Mutating a nanobody against PilT

The target was the twitching motility protein PilT from Acidianus, or possibly one domain of it: MECKCLDTDMLIDFLRGKKEAVNYIEKNKGFSLKTTVVNLFELYYGSFLRGKGKEEVDALKDALDILEFRYPEEAGKEFAELSKNGEIIDVRDLLIGVIARENGCTIVTGNAKHFSRINGLKVENYKEIR

The starting nanobody, numbered sequentially along its chain, was: QVQLQESGGGLVQAGGSLRLSCTYSGQTSSIFAMGWFRQAPGKERETVATIYPYLGVTQYADAVKGRFTISRDNAKDTVYLEMNSLKPEDTAVYYCASRDIDSDGYTWPNWGQGTQVTVSS

Structure prediction before any mutation:
């Protein structure tokens, strides 16, 4: 079964009930829906900054498969290659992308440019899917 | 607009059970989430239980876990709160609420009128 790894922006939009994110989930129920521990960290961080929304993040944690970080060598290699090419990427996006790639998942994000630089990673923009 | 109407409240002895109902009408295809909230005299309104149909999950306040169950019957346009092993501290007005698709994701814009639950010792 092909898997979809949902990025933080997608998950935030989903929790806010944004139509594009809700429609994506509806259309992709037959896929294995996942996110990473890095994405989960970002969601909890945001909830504690706002002082609300933790319960909704807990609901996502229960509903989705959470991918672990098991790929330090692969992530280090990818980050070094991008750095040598003068390409700037946030380390959190780099980790998310490598985790998704090593699990054979398509990353689902509204910021496709950030992830498109990672070799071998399939990228989907939920704002452009019909 | 979604309209919400609660029913099923009343007086019950400690250890007893009640089932609250919330019927919803109007633009119900826009419902993203529904929940039960309660407010005791002199206290702030608090979340009791929520249901997220698109995720297929429910969440509960710690004080009610294992005793209360939220469920949805979409054929009857109704959300339920089954309340078991009731305690005097469960005494409150219980409110049904909903969130819509394309709403602010952390606000609950739609509320019912409330139904009183009183648990006597």
């Amino acid at each position: 079964m092909e898997c979809k790894c949902l990025d933080t922006d997608m998950l935030i939009d989903f929790l806010r009930g944004k139509k594009e994110a809700v429609n994506y989930i509806e259309k992709n129920k037959g896929f294995s829906l996942k996110t990473t521990v890095v994405n989960l960290f970002e969601l909890y961080y945001g909830s504690f900054l706002r002082g609300k929304g933790k319960e909704e993040v807990d609901a996502l944690k229960d509903a989705l498969d959470i991918l672990e970080f098991r790929y330090p060598e692969e992530a280090g290699k990818e980050f070094a290659e991008l750095s040598k090419n003068g390409e700037i990427i946030d380390v959190r996006d780099l980790l998310i992308g490598v985790i998704a790639r090593e699990n054979g998942c398509t990353i689902v994000t509204g910021n496709a440019k950030h992830f498109s630089r990672i070799n071998g990673l399939k990228v989907e923009n939920y704002k452009e899917i019909r | 607009q979604v309209q919400l109407q609660e029913s099923g409240g009343g007086l019950v002895q400690a250890g007893g059970s009640l089932r609250l109902s919330c019927t919803y009408s109007g633009q119900t295809s826009s419902i993203f989430a529904m929940g039960w909230f309660r407010q005791a005299p002199g206290k702030e309104r608090e979340t009791v239980a929520t249901i997220y149909p698109y995720l297929g999950v429910t969440q509960y306040a710690d004080a009610v876990k294992g005793r209360f169950t939220i469920s949805r019957d979409n054929a009857k346009d109704t959300v339920y709160l089954e309340m078991n092993s009731l305690k005097p501290e469960d005494t409150a007005v219980y409110y049904c609420a909903s969130r819509d698709i394309d709403s602010d994701g952390y606000t609950w814009p739609n509320w019912g009128q409330g139904t009183q639950v009183t648990v006597s010792s």

Every structure and every effect on binding described here was computed by a predictive model, and none was measured.

The first mutant combined Phe32His in CDR1, Leu55Ser in CDR2, and Asp102Glu and Ser103Leu in CDR3, and was predicted to bind more weakly than the starting design, which remained the parent. The mutant could not be placed reliably on the target. In the parent, Phe32 lay against the target's Phe14, Leu15, Gly17 and Val22, and Leu55 against its Phe14, Ala59, Leu60 and Ala63. Polar replacements may have suited these greasy surfaces poorly, though no single mutation could be blamed.

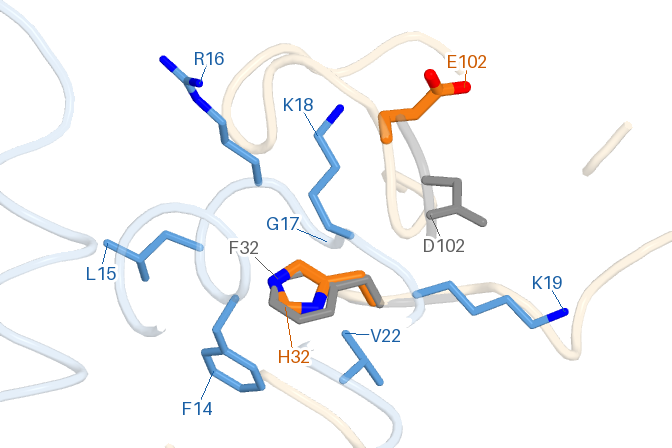
Phe32His and Asp102Glu, overlaid on the parent's pose near target Phe14, Gly17 and Lys19, with old side chains gray, new ones orange and target residues blue. These views use one predicted model apiece and draw its polar contacts as dashes; a bond that most other predictions lack is treated as absent in the text.

Next came Ile101Leu, Asp102Glu, Ser103Asn and Gly105Asp, all in CDR3. This mutant was predicted to bind more tightly and became the parent. Where Ile101 had leaned on target Lys19, Leu101 met target Gly17 and Val22. The backbones of Glu102 and Asn103 gained hydrogen bonds to that of target Arg16, while Glu102 and the unchanged Asp104 formed salt bridges with target Lys18. The acidic loop seemed to fit this basic stretch better, but the credit belonged to the whole set.

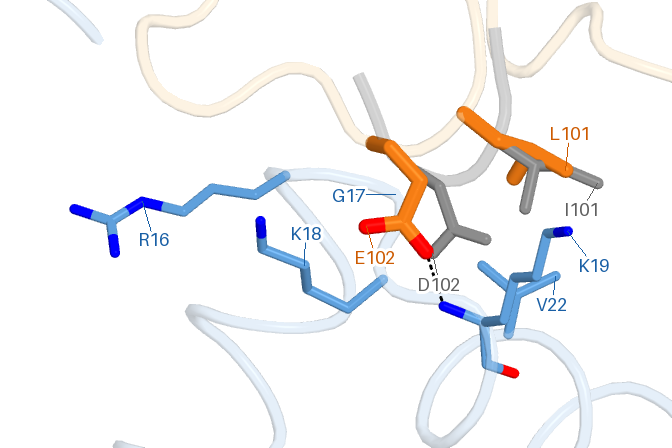
Asp102Glu and Ile101Leu beside target Arg16, Gly17, Lys18, Lys19 and Val22.

With Val57Asn in CDR2, the nanobody was predicted to bind far more tightly, and the mutation was kept. Valine had rested against target Ala59, Asp62 and Ala63. Asparagine still touched Ala63 and added a hydrogen bond to the backbone of Ala59, which a valine side chain cannot make. Over in CDR3, Asp105 gained salt bridges to target Arg50 and Lys52, and the Asp104 backbone bonded to that arginine, so part of the benefit may have been indirect.

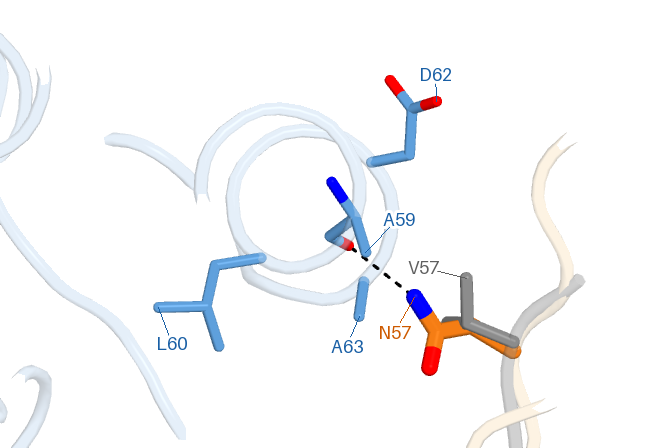
Val57Asn with target Ala59, Leu60, Asp62 and Ala63.

Thr107Glu and Pro109Asn, further along CDR3, gave a mutant predicted to bind more tightly, and both were carried forward. Neither position made lasting contact with the target, before or after. The nanobody's Arg99 now nestled against target Glu56, but the contacts did not clearly explain the gain.

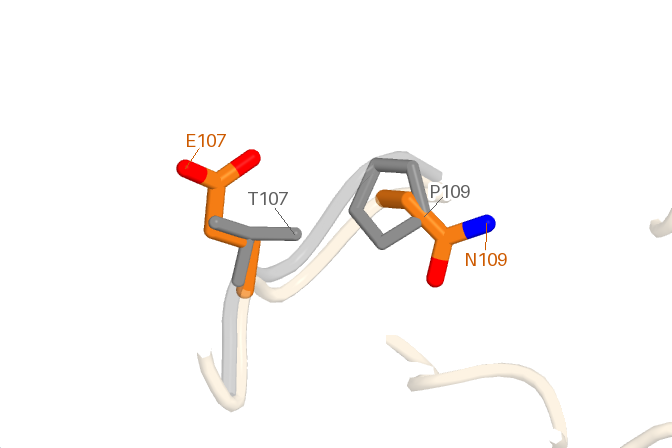
Thr107Glu and Pro109Asn, with no target residue near enough to show.

Pairing Tyr54Glu in CDR2 with Glu102Tyr in CDR3 made predicted binding far weaker, so the parent stayed. No dependable complex emerged. Tyr54 had covered target Phe14, Val22 and Glu26, where a glutamate would face nonpolar surface and a like charge. Tyrosine at 102 could not keep the salt bridge to target Lys18. Either change might have mattered.

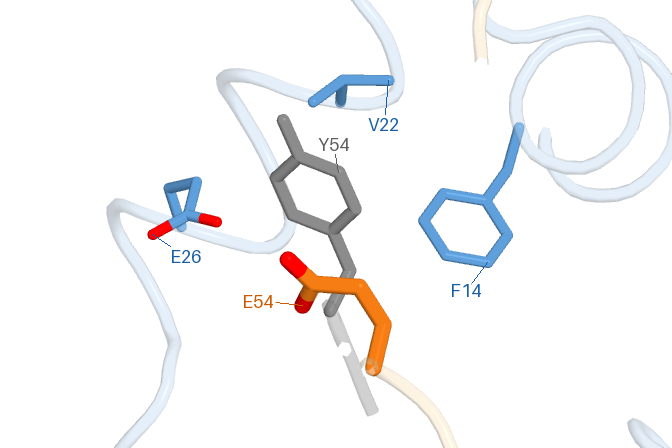
Tyr54Glu near target Phe14, Val22 and Glu26.

The CDR3 mutant Tyr106Phe was predicted to bind more weakly and was set aside. Both rings contacted target Leu15, Arg16, Gly53 and Glu56, yet the neighbouring Asp104 and Asp105 lost their bonds to target Arg50. The tyrosine hydroxyl may have helped position that part of the loop.

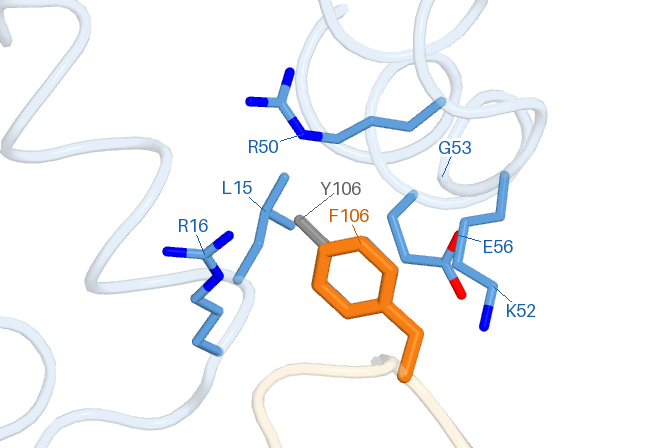
Tyr106Phe among target Leu15, Arg16, Arg50, Gly53 and Glu56.

Tyr106Leu, at the same position, also weakened predicted binding and was dropped. Leucine held on to target Leu15 and Arg16 but no longer reached Gly53 or Glu56. The nanobody's Asp105 lost its salt bridges, and new contacts, including a salt bridge from Glu107 to target Lys52, apparently did not compensate.

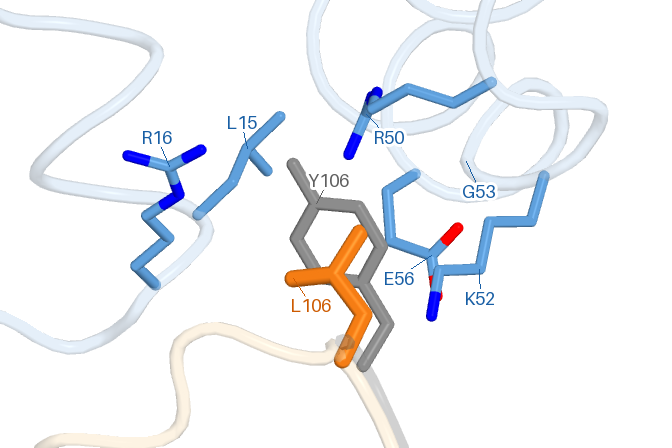
Tyr106Leu with target Leu15, Arg16, Lys52, Gly53 and Glu56.

Shortening a CDR3 side chain with Glu102Asp left predicted binding about the same, and the parent kept its glutamate. Aspartate preserved the backbone hydrogen bonds to target Arg16 and Gly17 and the salt bridge to Lys18. It gave up the packing against that lysine and a hydrogen bond to the backbone of target Lys19, suggesting that charge and backbone pairing mattered more than length.

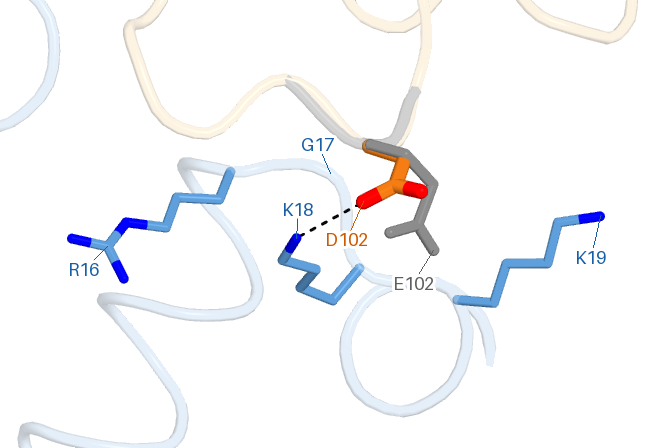
Glu102Asp alongside target Arg16, Gly17, Lys18 and Lys19.

Back in CDR1, the Phe32Leu mutant was predicted to bind far more weakly and was discarded. Leucine still touched target Phe14 and Gly17 but lost Leu15 and Val22, and CDR3 lost its bonds to target Arg50. Being hydrophobic was apparently not enough, and this patch seemed to need the breadth of the phenyl ring.

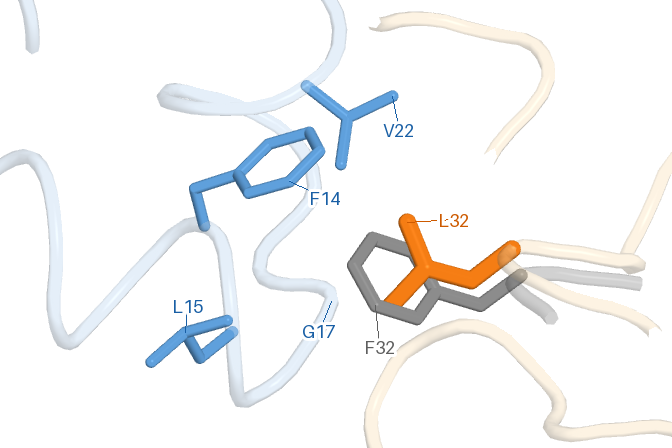
Phe32Leu near target Phe14, Leu15, Gly17 and Val22.

Asp105Gly restored a starting residue in CDR3, and predicted binding became much weaker, so the aspartate stayed. Glycine only grazed target Lys52, and the salt bridges to it and to Arg50 were gone, along with the bond from the nanobody's Asp104 backbone to Arg50. This isolated Asp105 as important in the parent, probably for its charge, although glycine may also have loosened the loop.

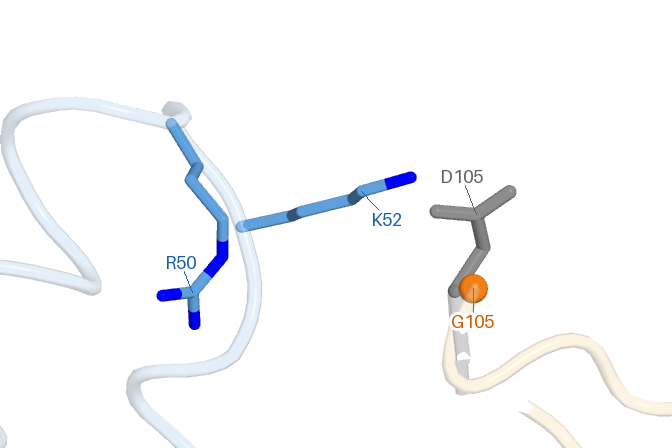
Asp105Gly beside target Arg50 and Lys52.

With Tyr106Met, the nanobody was predicted to bind more weakly, leaving the parent unchanged. Like leucine, methionine reached target Leu15 and Arg16 but missed Gly53 and Glu56, and Asp105 lost its salt bridges. Phenylalanine, leucine and methionine had each broken the link from Asp105 to target Arg50, suggesting that tyrosine supported its neighbour.

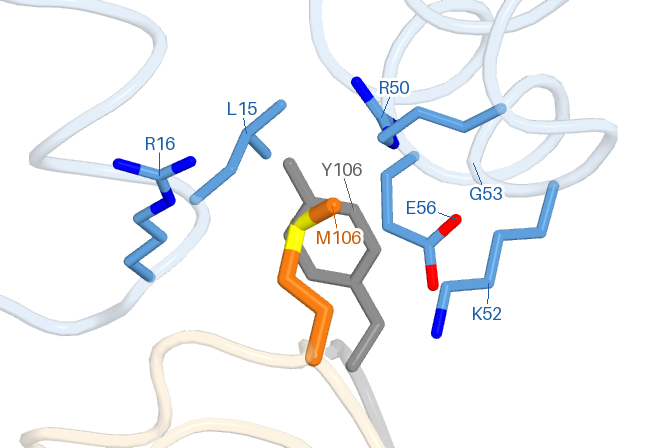
Tyr106Met among target Leu15, Arg16, Arg50, Lys52 and Glu56.

Another mutant joined Tyr52Leu and Leu55Ile in CDR2 to Glu102His and Tyr106Arg in CDR3. It was predicted to bind far more weakly and was not kept. Its placement was uncertain, leaving only the old contacts as clues. Tyr52 had touched target Ala59, and Leu55 target Phe14 and Ala63. Besides reshaping those side chains, the mutations removed an acidic partner of target Lys18 and put a positive charge where Tyr106 had met target Arg16.

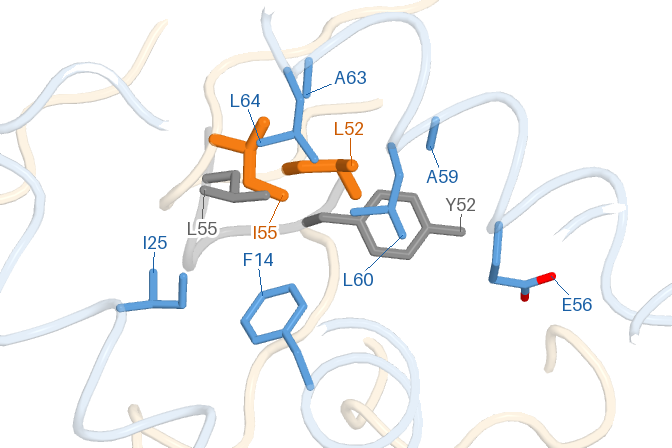
Leu55Ile and Tyr52Leu with target Phe14, Glu56, Ala59 and Ala63.

Leu101Gly, Asp104Glu, Asp105Gly and Tyr106Phe together weakened predicted binding sharply, and the parent stood. Gly101 lost the leucine's packing against target Gly17 and Val22. Glu104 kept its charge but lost the bonds to target Lys18 and Arg50, Gly105 could form no salt bridges, and Phe106 left target Gly53 and Glu56. The mutations at 105 and 106 had each been costly alone, so the share of the others was unclear.

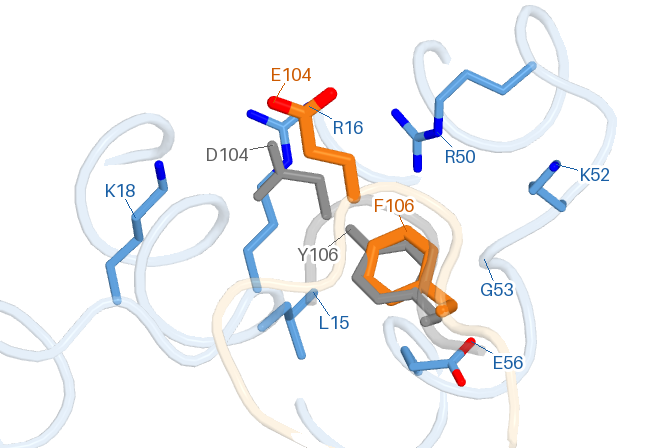
Tyr106Phe and Asp104Glu near target Leu15, Arg16, Lys18 and Arg50.

In CDR2, Tyr54Asn produced a mutant predicted to bind more weakly, and tyrosine was retained. The smaller asparagine kept contact with target Phe14 and Glu26 but not Val22. The ring probably earned its place by covering more of this nonpolar surface.

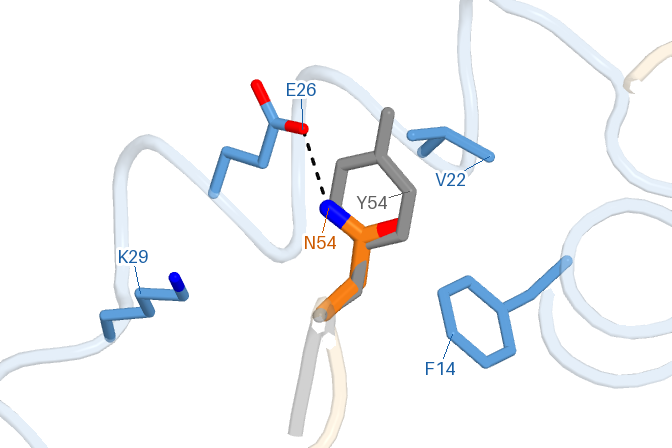
Tyr54Asn with target Phe14, Val22, Glu26 and Lys29.

When Phe32Thr, Tyr54Arg, Arg99Leu and Glu102Lys were made together, the nanobody was predicted to bind much more weakly, and none was adopted. There was no trustworthy pose to inspect. Plausible causes included losing the rings over target Phe14 and Val22, removing Arg99's salt bridge to target Glu56, and setting a lysine opposite target Lys18.

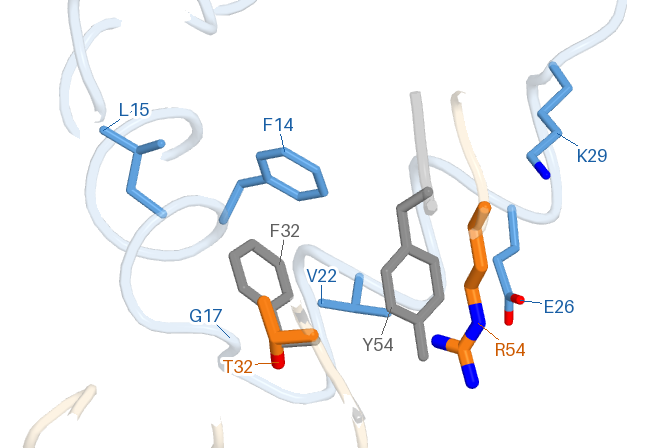
Tyr54Arg and Phe32Thr, overlaid on the parent's pose near target Phe14, Leu15, Val22 and Glu26.

The combination of Tyr54Leu, Leu55Tyr, Arg99Tyr and Glu102Asp was likewise predicted to bind far more weakly and was rejected. Its position on the target was unresolved. Since Glu102Asp alone had been neutral, suspicion fell on the altered shapes next to target Phe14 and the loss of Arg99's charge opposite target Glu56.

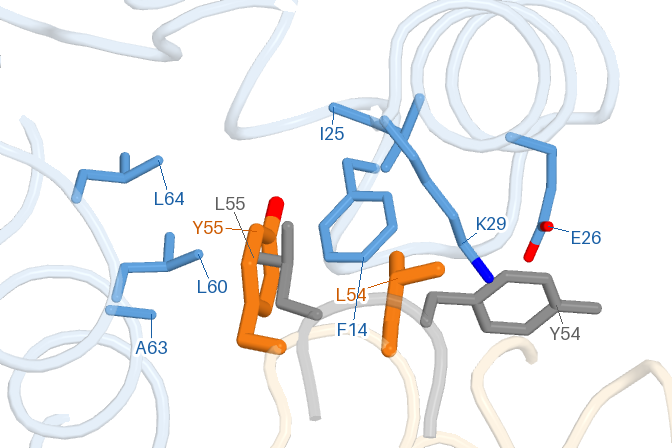
Tyr54Leu and Leu55Tyr beside target Phe14, Glu26, Leu60 and Ala63.

The best design overall carried Val57Asn, Ile101Leu, Asp102Glu, Ser103Asn, Gly105Asp, Thr107Glu and Pro109Asn. Its interface was modelled with confidence, and it was predicted to bind far more tightly than the starting nanobody. Its sequence was: QVQLQESGGGLVQAGGSLRLSCTYSGQTSSIFAMGWFRQAPGKERETVATIYPYLGNTQYADAVKGRFTISRDNAKDTVYLEMNSLKPEDTAVYYCASRDLENDDYEWNNWGQGTQVTVSS

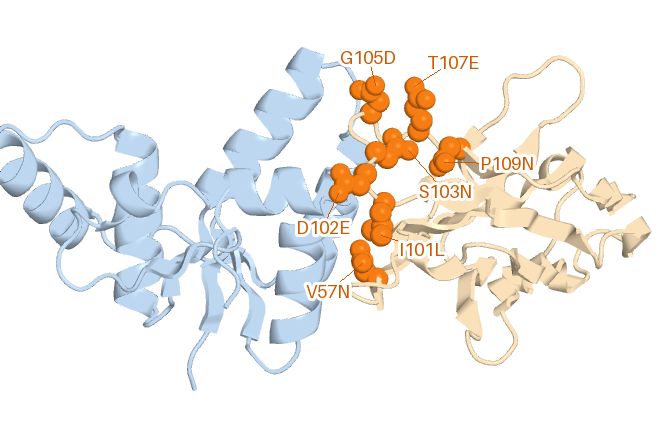
The whole final complex, with the target pale blue, the nanobody pale orange and side chains that differ from the start as orange spheres.

So what did this target want from a binder? The predictions favored broad aromatic side chains, Phe32 and Tyr54, over the target's Phe14 and Val22, with the nanobody's Leu55 and Leu101 alongside. They favored asparagine at 57, within hydrogen-bonding reach of the backbone of target Ala59. In CDR3, they favored backbone pairing with target Arg16 and Gly17, together with complementary charges: either acid at 102 plus Asp104 for target Lys18, Asp105 for target Arg50 and Lys52, and Arg99 for target Glu56, although 99 and 104 were never changed alone. At 106, tyrosine did better than even phenylalanine. The changes to avoid, by these predictions, were removing the rings at 32 and 54, replacing Tyr106, and stripping negative charge from CDR3, most clearly at 105.